# Fitting a helical minibinder to a rhodanese domain protein

How do you cover a surface where oily aromatic rings sit beside charged and polar groups? A binder has to shield the rings from water while leaving the polar groups with partners. That is the problem posed by this site on a rhodanese domain-containing protein from *Emiliania huxleyi*.

The target sequence: MSTSRRDAALAELRARTAGFAGLPLASASDVISMQQGGRDVILIDVRSPPERAVSTLPGALDQHSFAALAREEPERVAAAVLVPFCTIGFRSGLYCEWIRGGGLGMAASSELDVRNGEGVVLWSHDVGTFVQDGAPVRSLHVYGSAWDLAADGFDTVTFGPAGHLSAALRVAWQWFGSWR

The starting 64-residue minibinder: MKETPKDRLDARIFYRFARNEIRDLLDQLDGGTGNVDEDLVEALRQIALAVFREAKQAAKRARQ

Structure prediction before any mutation:
Amino acid sequence: MSTSRRDAALAELRARTAGFAGLPLASASDVISMQQGGRDVILIDVRSPPERAVSTLPGALDQHSFAALAREEPERVAAAVLVPFCTIGFRSGLYCEWIRGGGLGMAASSELDVRNGEGVVLWSHDVGTFVQDGAPVRSLHVYGSAWDLAADGFDTVTFGPAGHLSAALRVAWQWFGSWR
Amino acid sequence: MKETPKDRLDARIFYRFARNEIRDLLDQLDGGTGNVDEDLVEALRQIALAVFREAKQAAKRARQ
């Protein structure tokens, strides 16, 4: 039983999401329940490409694919539950606020149903299914050693300092160029 | 220079992201979690601090 790692991951989630007032969280159970109830749930993996390349959630879109979907099918996006996710809720919380603040350029952005996914570390404890190119894998990137709190049985990957700097710079350049 | 509401939104989100990533990088460097030599660690630390100062200034300009 990996209860202590799950509890530590929950504590980290709370710390990382404390600054997102009024932004609902979505657990893996919430996502599954909404899908089973017939809702269109759009999972958005907002992590860097090296993180996504290790594994992601089944059916998740990356940021580019989601932006294209929002341009091509705005009515679907407006009717869906949007669930951005990252490692432990911080990057995805910022992305949620960006969406609700009008970052996508959609009308009535504040009315979009946007929920902050709890992140891949907690999802490893609750669902435990991750894919690489559509095929199930046991690998999971957890960003850094501070968050190496995934459930038993996963092969976790982390950034060292150089990888961390590179990932941060990539996201910063994307924000300067693609979000403007 | 004229700023749009989207420019202000983007700048606020960028600043919060940059501040957090710089903090996490500094913690990683101070904690010695990588297998890097001391000169490289200090150089990366100084770069991260410089990036943080610039991101903070950019966010202040965007809010005004």

Every structure and binding outcome here is computed, not measured.

The binder's first helix runs along the site, from target W98 at one end to target P161 at the other. Each candidate is made from the best design so far, and its swaps carry forward only if predicted binding improves.

## 1. E21L+G34W

Binder E21 hydrogen bonds to target Y143 and H164, while G34 sits in a loop with no lasting target contact. Would E21L+G34W make a stronger or a weaker candidate?

Weaker, the prediction says, and no reliable bound arrangement emerges. Leucine cannot make glutamate's hydrogen bonds, a plausible cost, though the tryptophan may also contribute.

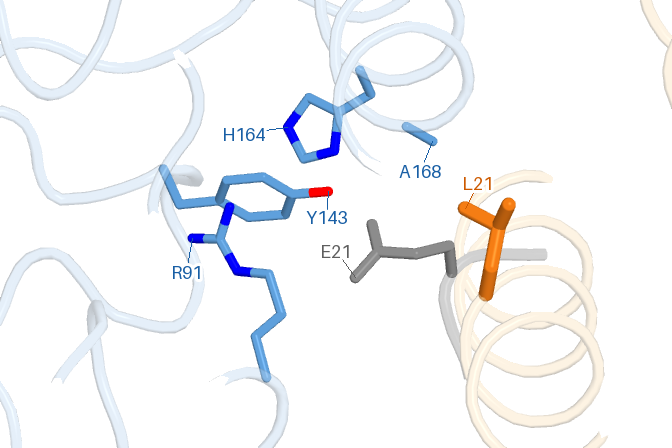
E21L, with the old side chain in gray, the new one in orange, and target R91, Y143, H164 and A168 in blue. Each close-up shows one of several predicted models, with close polar atoms joined by dashes; the text counts only contacts that most of the models share.

## 2. I13F+R16Y

Binder I13 rests against target L94 and W98, and binder R16 touches L94 and forms a salt bridge with target E97. Would I13F+R16Y be a gain or a loss?

A large predicted loss, leaving the binder's placement uncertain. The rings may crowd this stretch of helix, and tyrosine has no positive charge to offer E97.

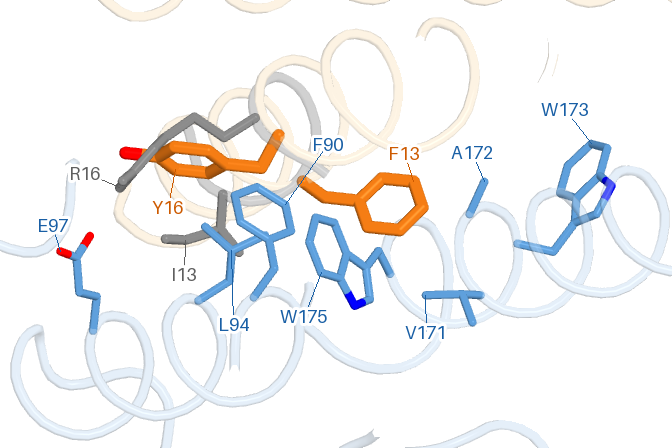
I13F+R16Y laid onto the earlier design's pose, near target F90, L94, E97 and W175.

## 3. L9Y

Binder L9 nestles against target W98 and G101. If we introduce L9Y, does binding go down?

Yes, predicted binding drops sharply, and the binder has no dependable position. Packing against a glycine brings a side chain close to the target's backbone, so there may be too little room for tyrosine's long, rigid ring.

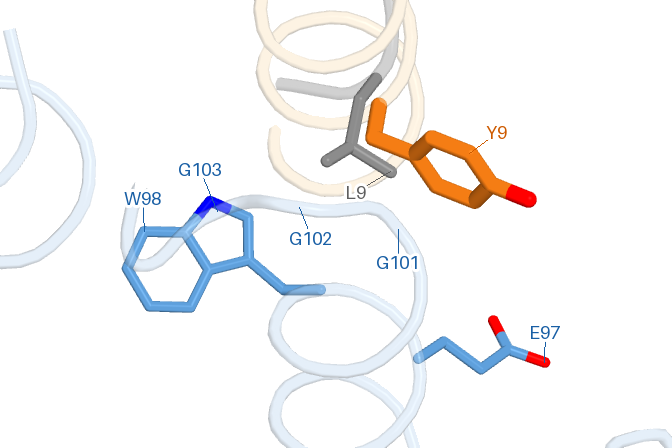
L9Y beside target E97, W98 and G101 through G103.

## 4. L25Q+Q28M+N35D

Binder L25 lies against target P161, H164 and L165. Binder Q28 touches P161 and hydrogen bonds to H164 and the target's F159 backbone, while binder N35 makes no steady contact. How does binding shift, if at all, with L25Q+Q28M+N35D?

Predicted binding shifts far upward, making this the best design so far. Q25 hydrogen bonds to H164 and the P161 backbone, M28 presses against both residues, and D35 remains unengaged. On the binder's second helix, F52 now meets target F176. Methionine's flexible, nonpolar chain may suit the proline and histidine rings, but this candidate alone cannot divide the credit.

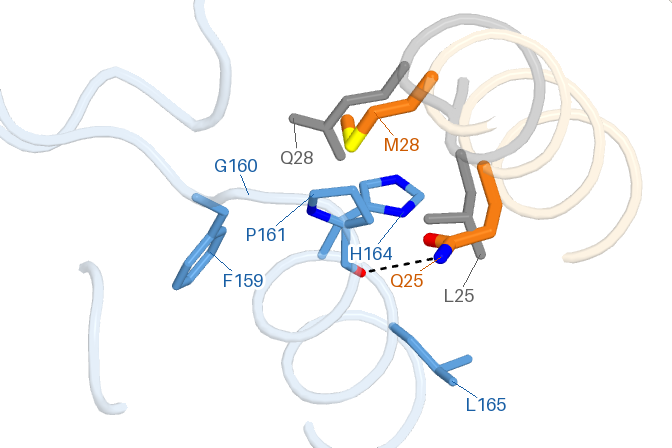
L25Q and Q28M with target F159, P161, H164 and L165.

## 5. K56R

Binder K56, on the second helix, only grazes target W179. How does K56R fare against the best design so far?

It fares better in the prediction and is kept. R56 lies against W179, probably because arginine's flat, positively charged tip suits an aromatic face. Elsewhere, binder Q25 gains a hydrogen bond to the target's L165 backbone, while binder R63 loses one to the target's S178 backbone.

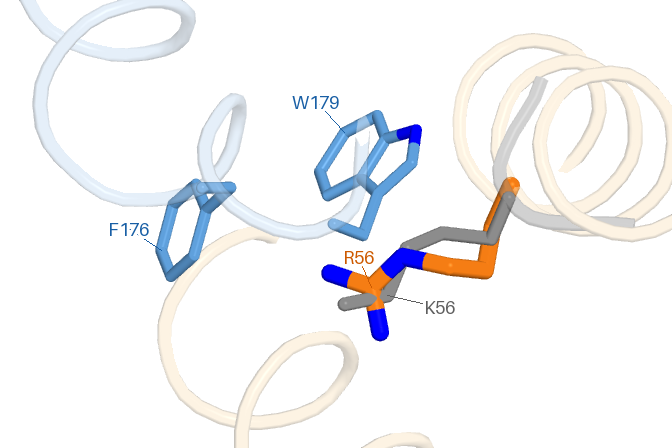
K56R near target F176 and W179.

## 6. D10E+E21Q

Binder D10 hydrogen bonds to target W98 and touches F176, while binder E21 bonds to target Y143 and H164. Is D10E+E21Q expected to enhance affinity, reduce it or leave it alone?

It is expected to reduce it. E10 still touches F176 but loses the W98 bond, whereas Q21 keeps its hydrogen bond partners. Glutamate's extra length may misplace the acid at position 10, although removing the charge at 21 could matter too.

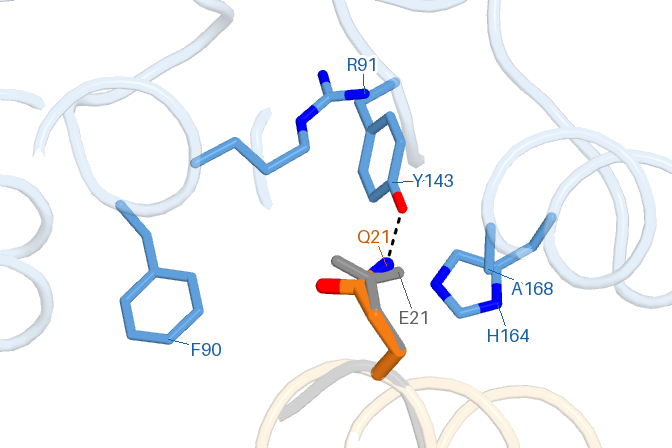
E21Q among target F90, R91, Y143, H164 and A168.

## 7. M28Q

Binder M28 leans on target P161 and H164. Would M28Q, restoring the original residue, be stronger or weaker?

Weaker, by prediction. Q28 touches P161 and hydrogen bonds to H164, but contacts slip elsewhere, including binder I13 with target L94 and binder F14 with target A172. This swap isolates position 28 and suggests that nonpolar packing is worth more here than a hydrogen bond.

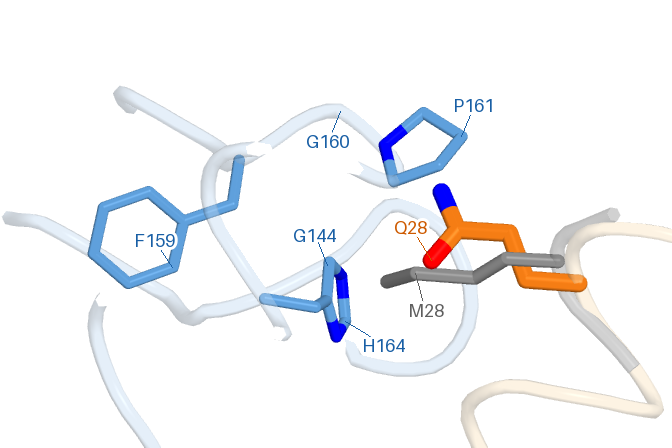
M28Q beside target F159, P161 and H164.

## 8. I13N+R16Y

Binder I13 now sits among target L94, E97, W98 and F176, and binder R16 touches target F20 and L94. Is I13N+R16Y a gain or a loss?

A large computed loss, with no trustworthy bound structure. Asparagine is probably too polar for that mostly oily pocket. However, R16Y also appears in candidate 2, so it could account for both results.

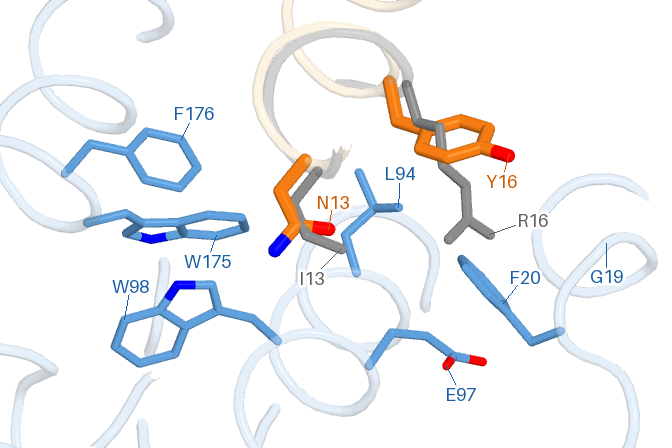
I13N+R16Y laid onto the earlier design's pose, with target F20, L94, E97, W98 and F176.

## 9. Q25L+D30R

Binder Q25 hydrogen bonds to target H164 and the backbones of P161 and L165, while binder D30 has no regular partner on the target. Does binding go down with Q25L+D30R?

No, predicted binding goes up, and both swaps carry forward. L25 fits against the same residues without hydrogen bonds, and R30 makes no steady contact. Binder D24 gains contact with target W147, and binder A55 with target W179.

Leucine may be cheaper to bury than glutamine, which would mean that candidate 4 improves despite L25Q. The charge reversal at position 30 could also play a part.

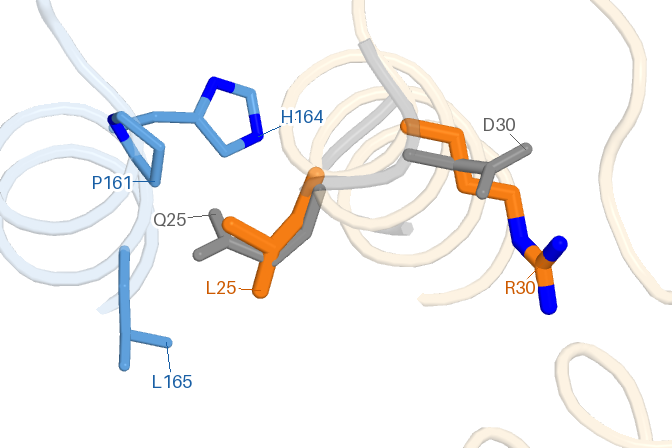
Q25L+D30R with target P161, H164 and L165.

## 10. A55L+R56P

Binder A55 and R56 both rest on target W179. Which way, if any, does binding shift with A55L+R56P?

Far downward, according to the prediction. Neither new residue holds on to the target, and binder F52 and A59 also lose W179. Proline disrupts a helix's backbone hydrogen bonding, which could explain the wider damage, though the bulkier leucine may interfere as well.

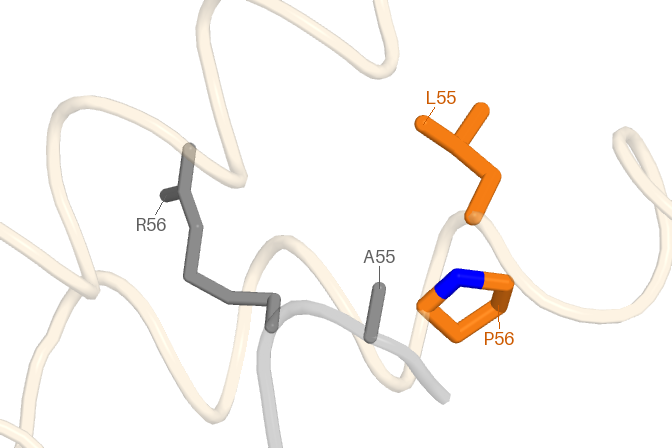
A55L+R56P with the old binder laid onto the new pose and no target residue close enough to draw.

## 11. D10H

Binder D10 still hydrogen bonds to target W98 and touches F176. How does D10H compare with the best design so far?

It is predicted to fare far worse. H10 touches target W98, F176 and W179, but the hydrogen bond is gone, and binder F52 loses F176 and W179. Together with D10E, this suggests that a short acid can reach W98's ring NH without disturbing its neighbors.

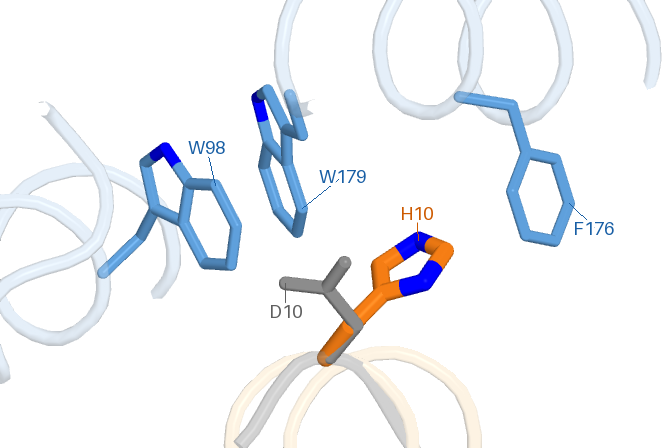
D10H among target W98, F176 and W179.

## 12. R16T+L25H+R56Y

Binder R16 pairs with target E97, binder L25 covers target P161, H164 and L165, and binder R56 lies on target W179. Should we expect R16T+L25H+R56Y to raise affinity, lower it or be neutral?

Computed affinity falls steeply, and the binder's position becomes unclear. Threonine cannot form the salt bridge, histidine is more polar than leucine, and tyrosine lacks arginine's charge. Any of these might be responsible.

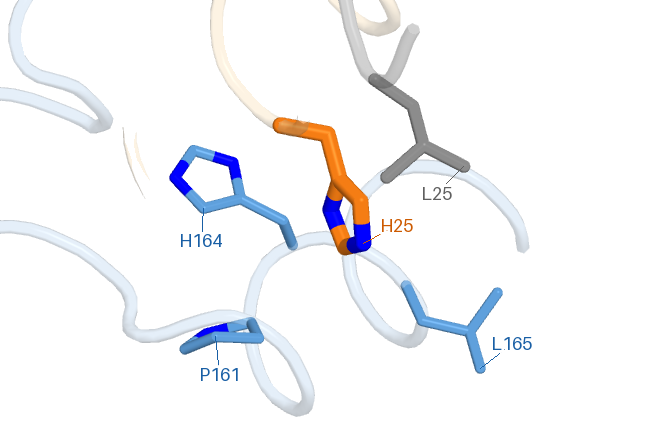
L25H beside target P161, H164 and L165.

## 13. F52T

Binder F52 sits against target F176 and W179. Would F52T be a stronger or a weaker candidate?

Far weaker in the prediction, with no convincing way of docking. Threonine is probably too small and polar to replace a ring in this aromatic cluster, and it is also less comfortable in a helix.

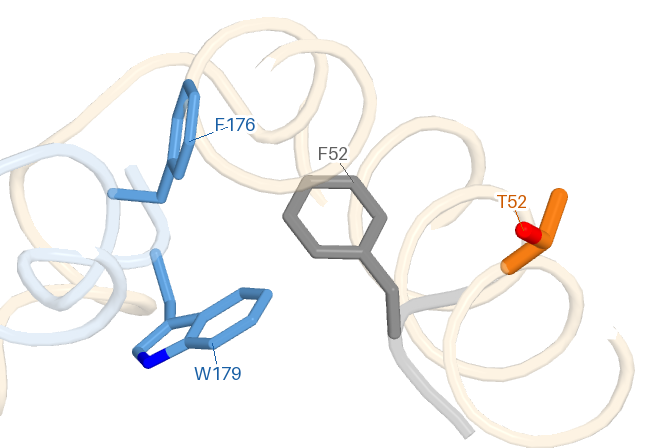
F52T laid onto the earlier design's pose, with target F176 and W179.

## 14. K6Q+R16K+R56D

Binder K6 touches target G103, binder R16 contacts target F20, L94 and E97, and binder R56 meets target W179. Would K6Q+R16K+R56D bring a gain or a loss?

A heavy predicted loss. Q6 adds a hydrogen bond to the G103 backbone, and K16 keeps L94 and the E97 salt bridge but loses F20. D56 lets go of W179, as do binder F52 and A55. That makes the short, negative aspartate the leading suspect, though its effect is not isolated.

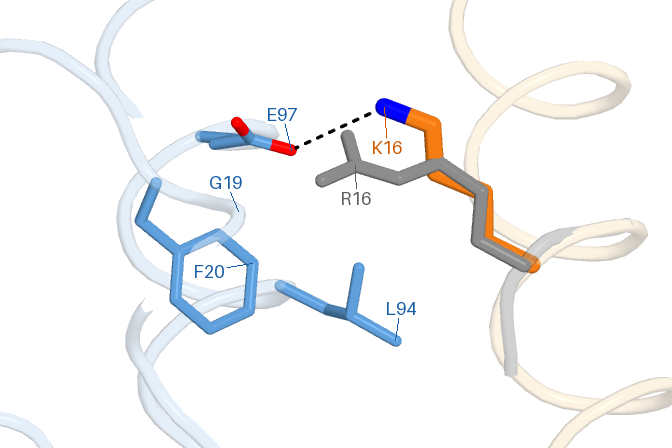
R16K near target G19, F20, L94 and E97.

## 15. F14Y

Binder F14 is tucked against target A172 and F176. If we make F14Y, does binding go down?

Yes, modelled binding falls a long way, and no clear bound arrangement remains. Tyrosine adds only a hydroxyl, which may find neither room nor a hydrogen bond partner in this nonpolar spot.

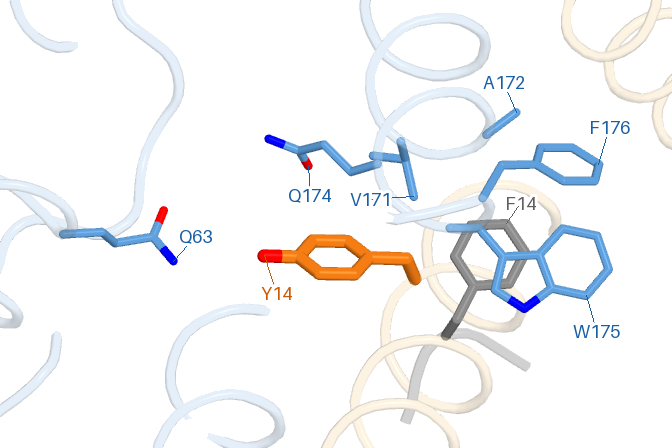
F14Y with target V171, A172, W175 and F176.

## 16. R56A

Binder R56 lies along target W179. How does binding shift, if at all, with R56A?

Predicted binding shifts sharply downward, and the binder can no longer be placed reliably. Alanine suits helices, so the likely cause is the missing side chain. This fits arginine's advantage over lysine, as well as the losses in candidates carrying proline, tyrosine or aspartate here.

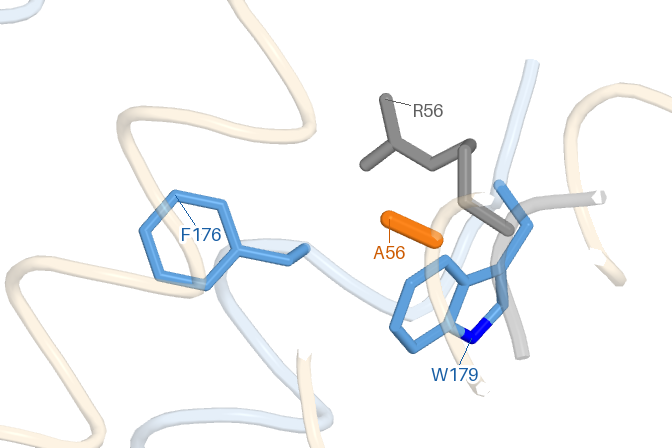
R56A laid onto the earlier design's pose, beside target F176 and W179.

## What this target wants

The best design overall is candidate 9, which is predicted to bind far better than the start. It carries Q28M+D30R+N35D+K56R, with position 25 back at leucine.

Its sequence: MKETPKDRLDARIFYRFARNEIRDLLDMLRGGTGDVDEDLVEALRQIALAVFREARQAAKRARQ

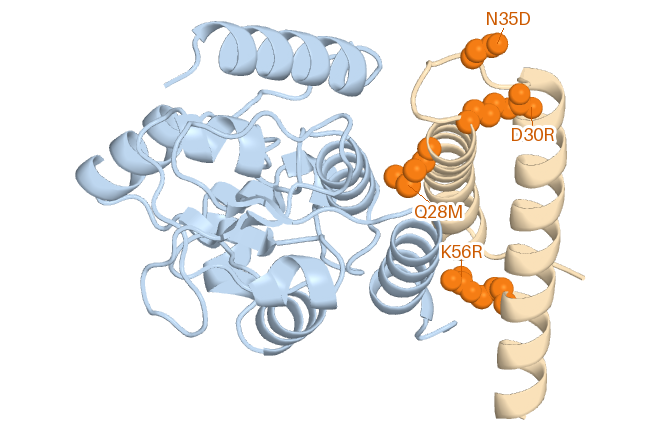
The whole final complex, with the target in pale blue, the binder in pale orange and the side chains that differ from the start as orange spheres.

The predictions favor a closely fitted nonpolar stripe along the binder's first helix: L9 and I13 by target W98, F14 by target A172 and F176, and L25 and M28 over target P161. Single swaps support leucine at 9, phenylalanine at 14 and methionine at 28, while the evidence at 13 and 25 comes from combined swaps. Binder F17 belongs to this stripe but is untested.

They also favor polar groups that meet specific partners: a short acid at binder position 10 for target W98, arginine at 16 for target E97, and glutamate at 21 for target Y143 and H164. Of these, only position 10 is tested alone. Binder R30 and D35 have no steady target contact, so their value remains open.

On the second helix, the predictions favor phenylalanine at 52 and arginine at 56, both against target W179. They argue against tyrosine at binder positions 9 and 14, larger side chains at 10, glutamine at 28, and swaps that loosen the second helix's hold on target F176 and W179.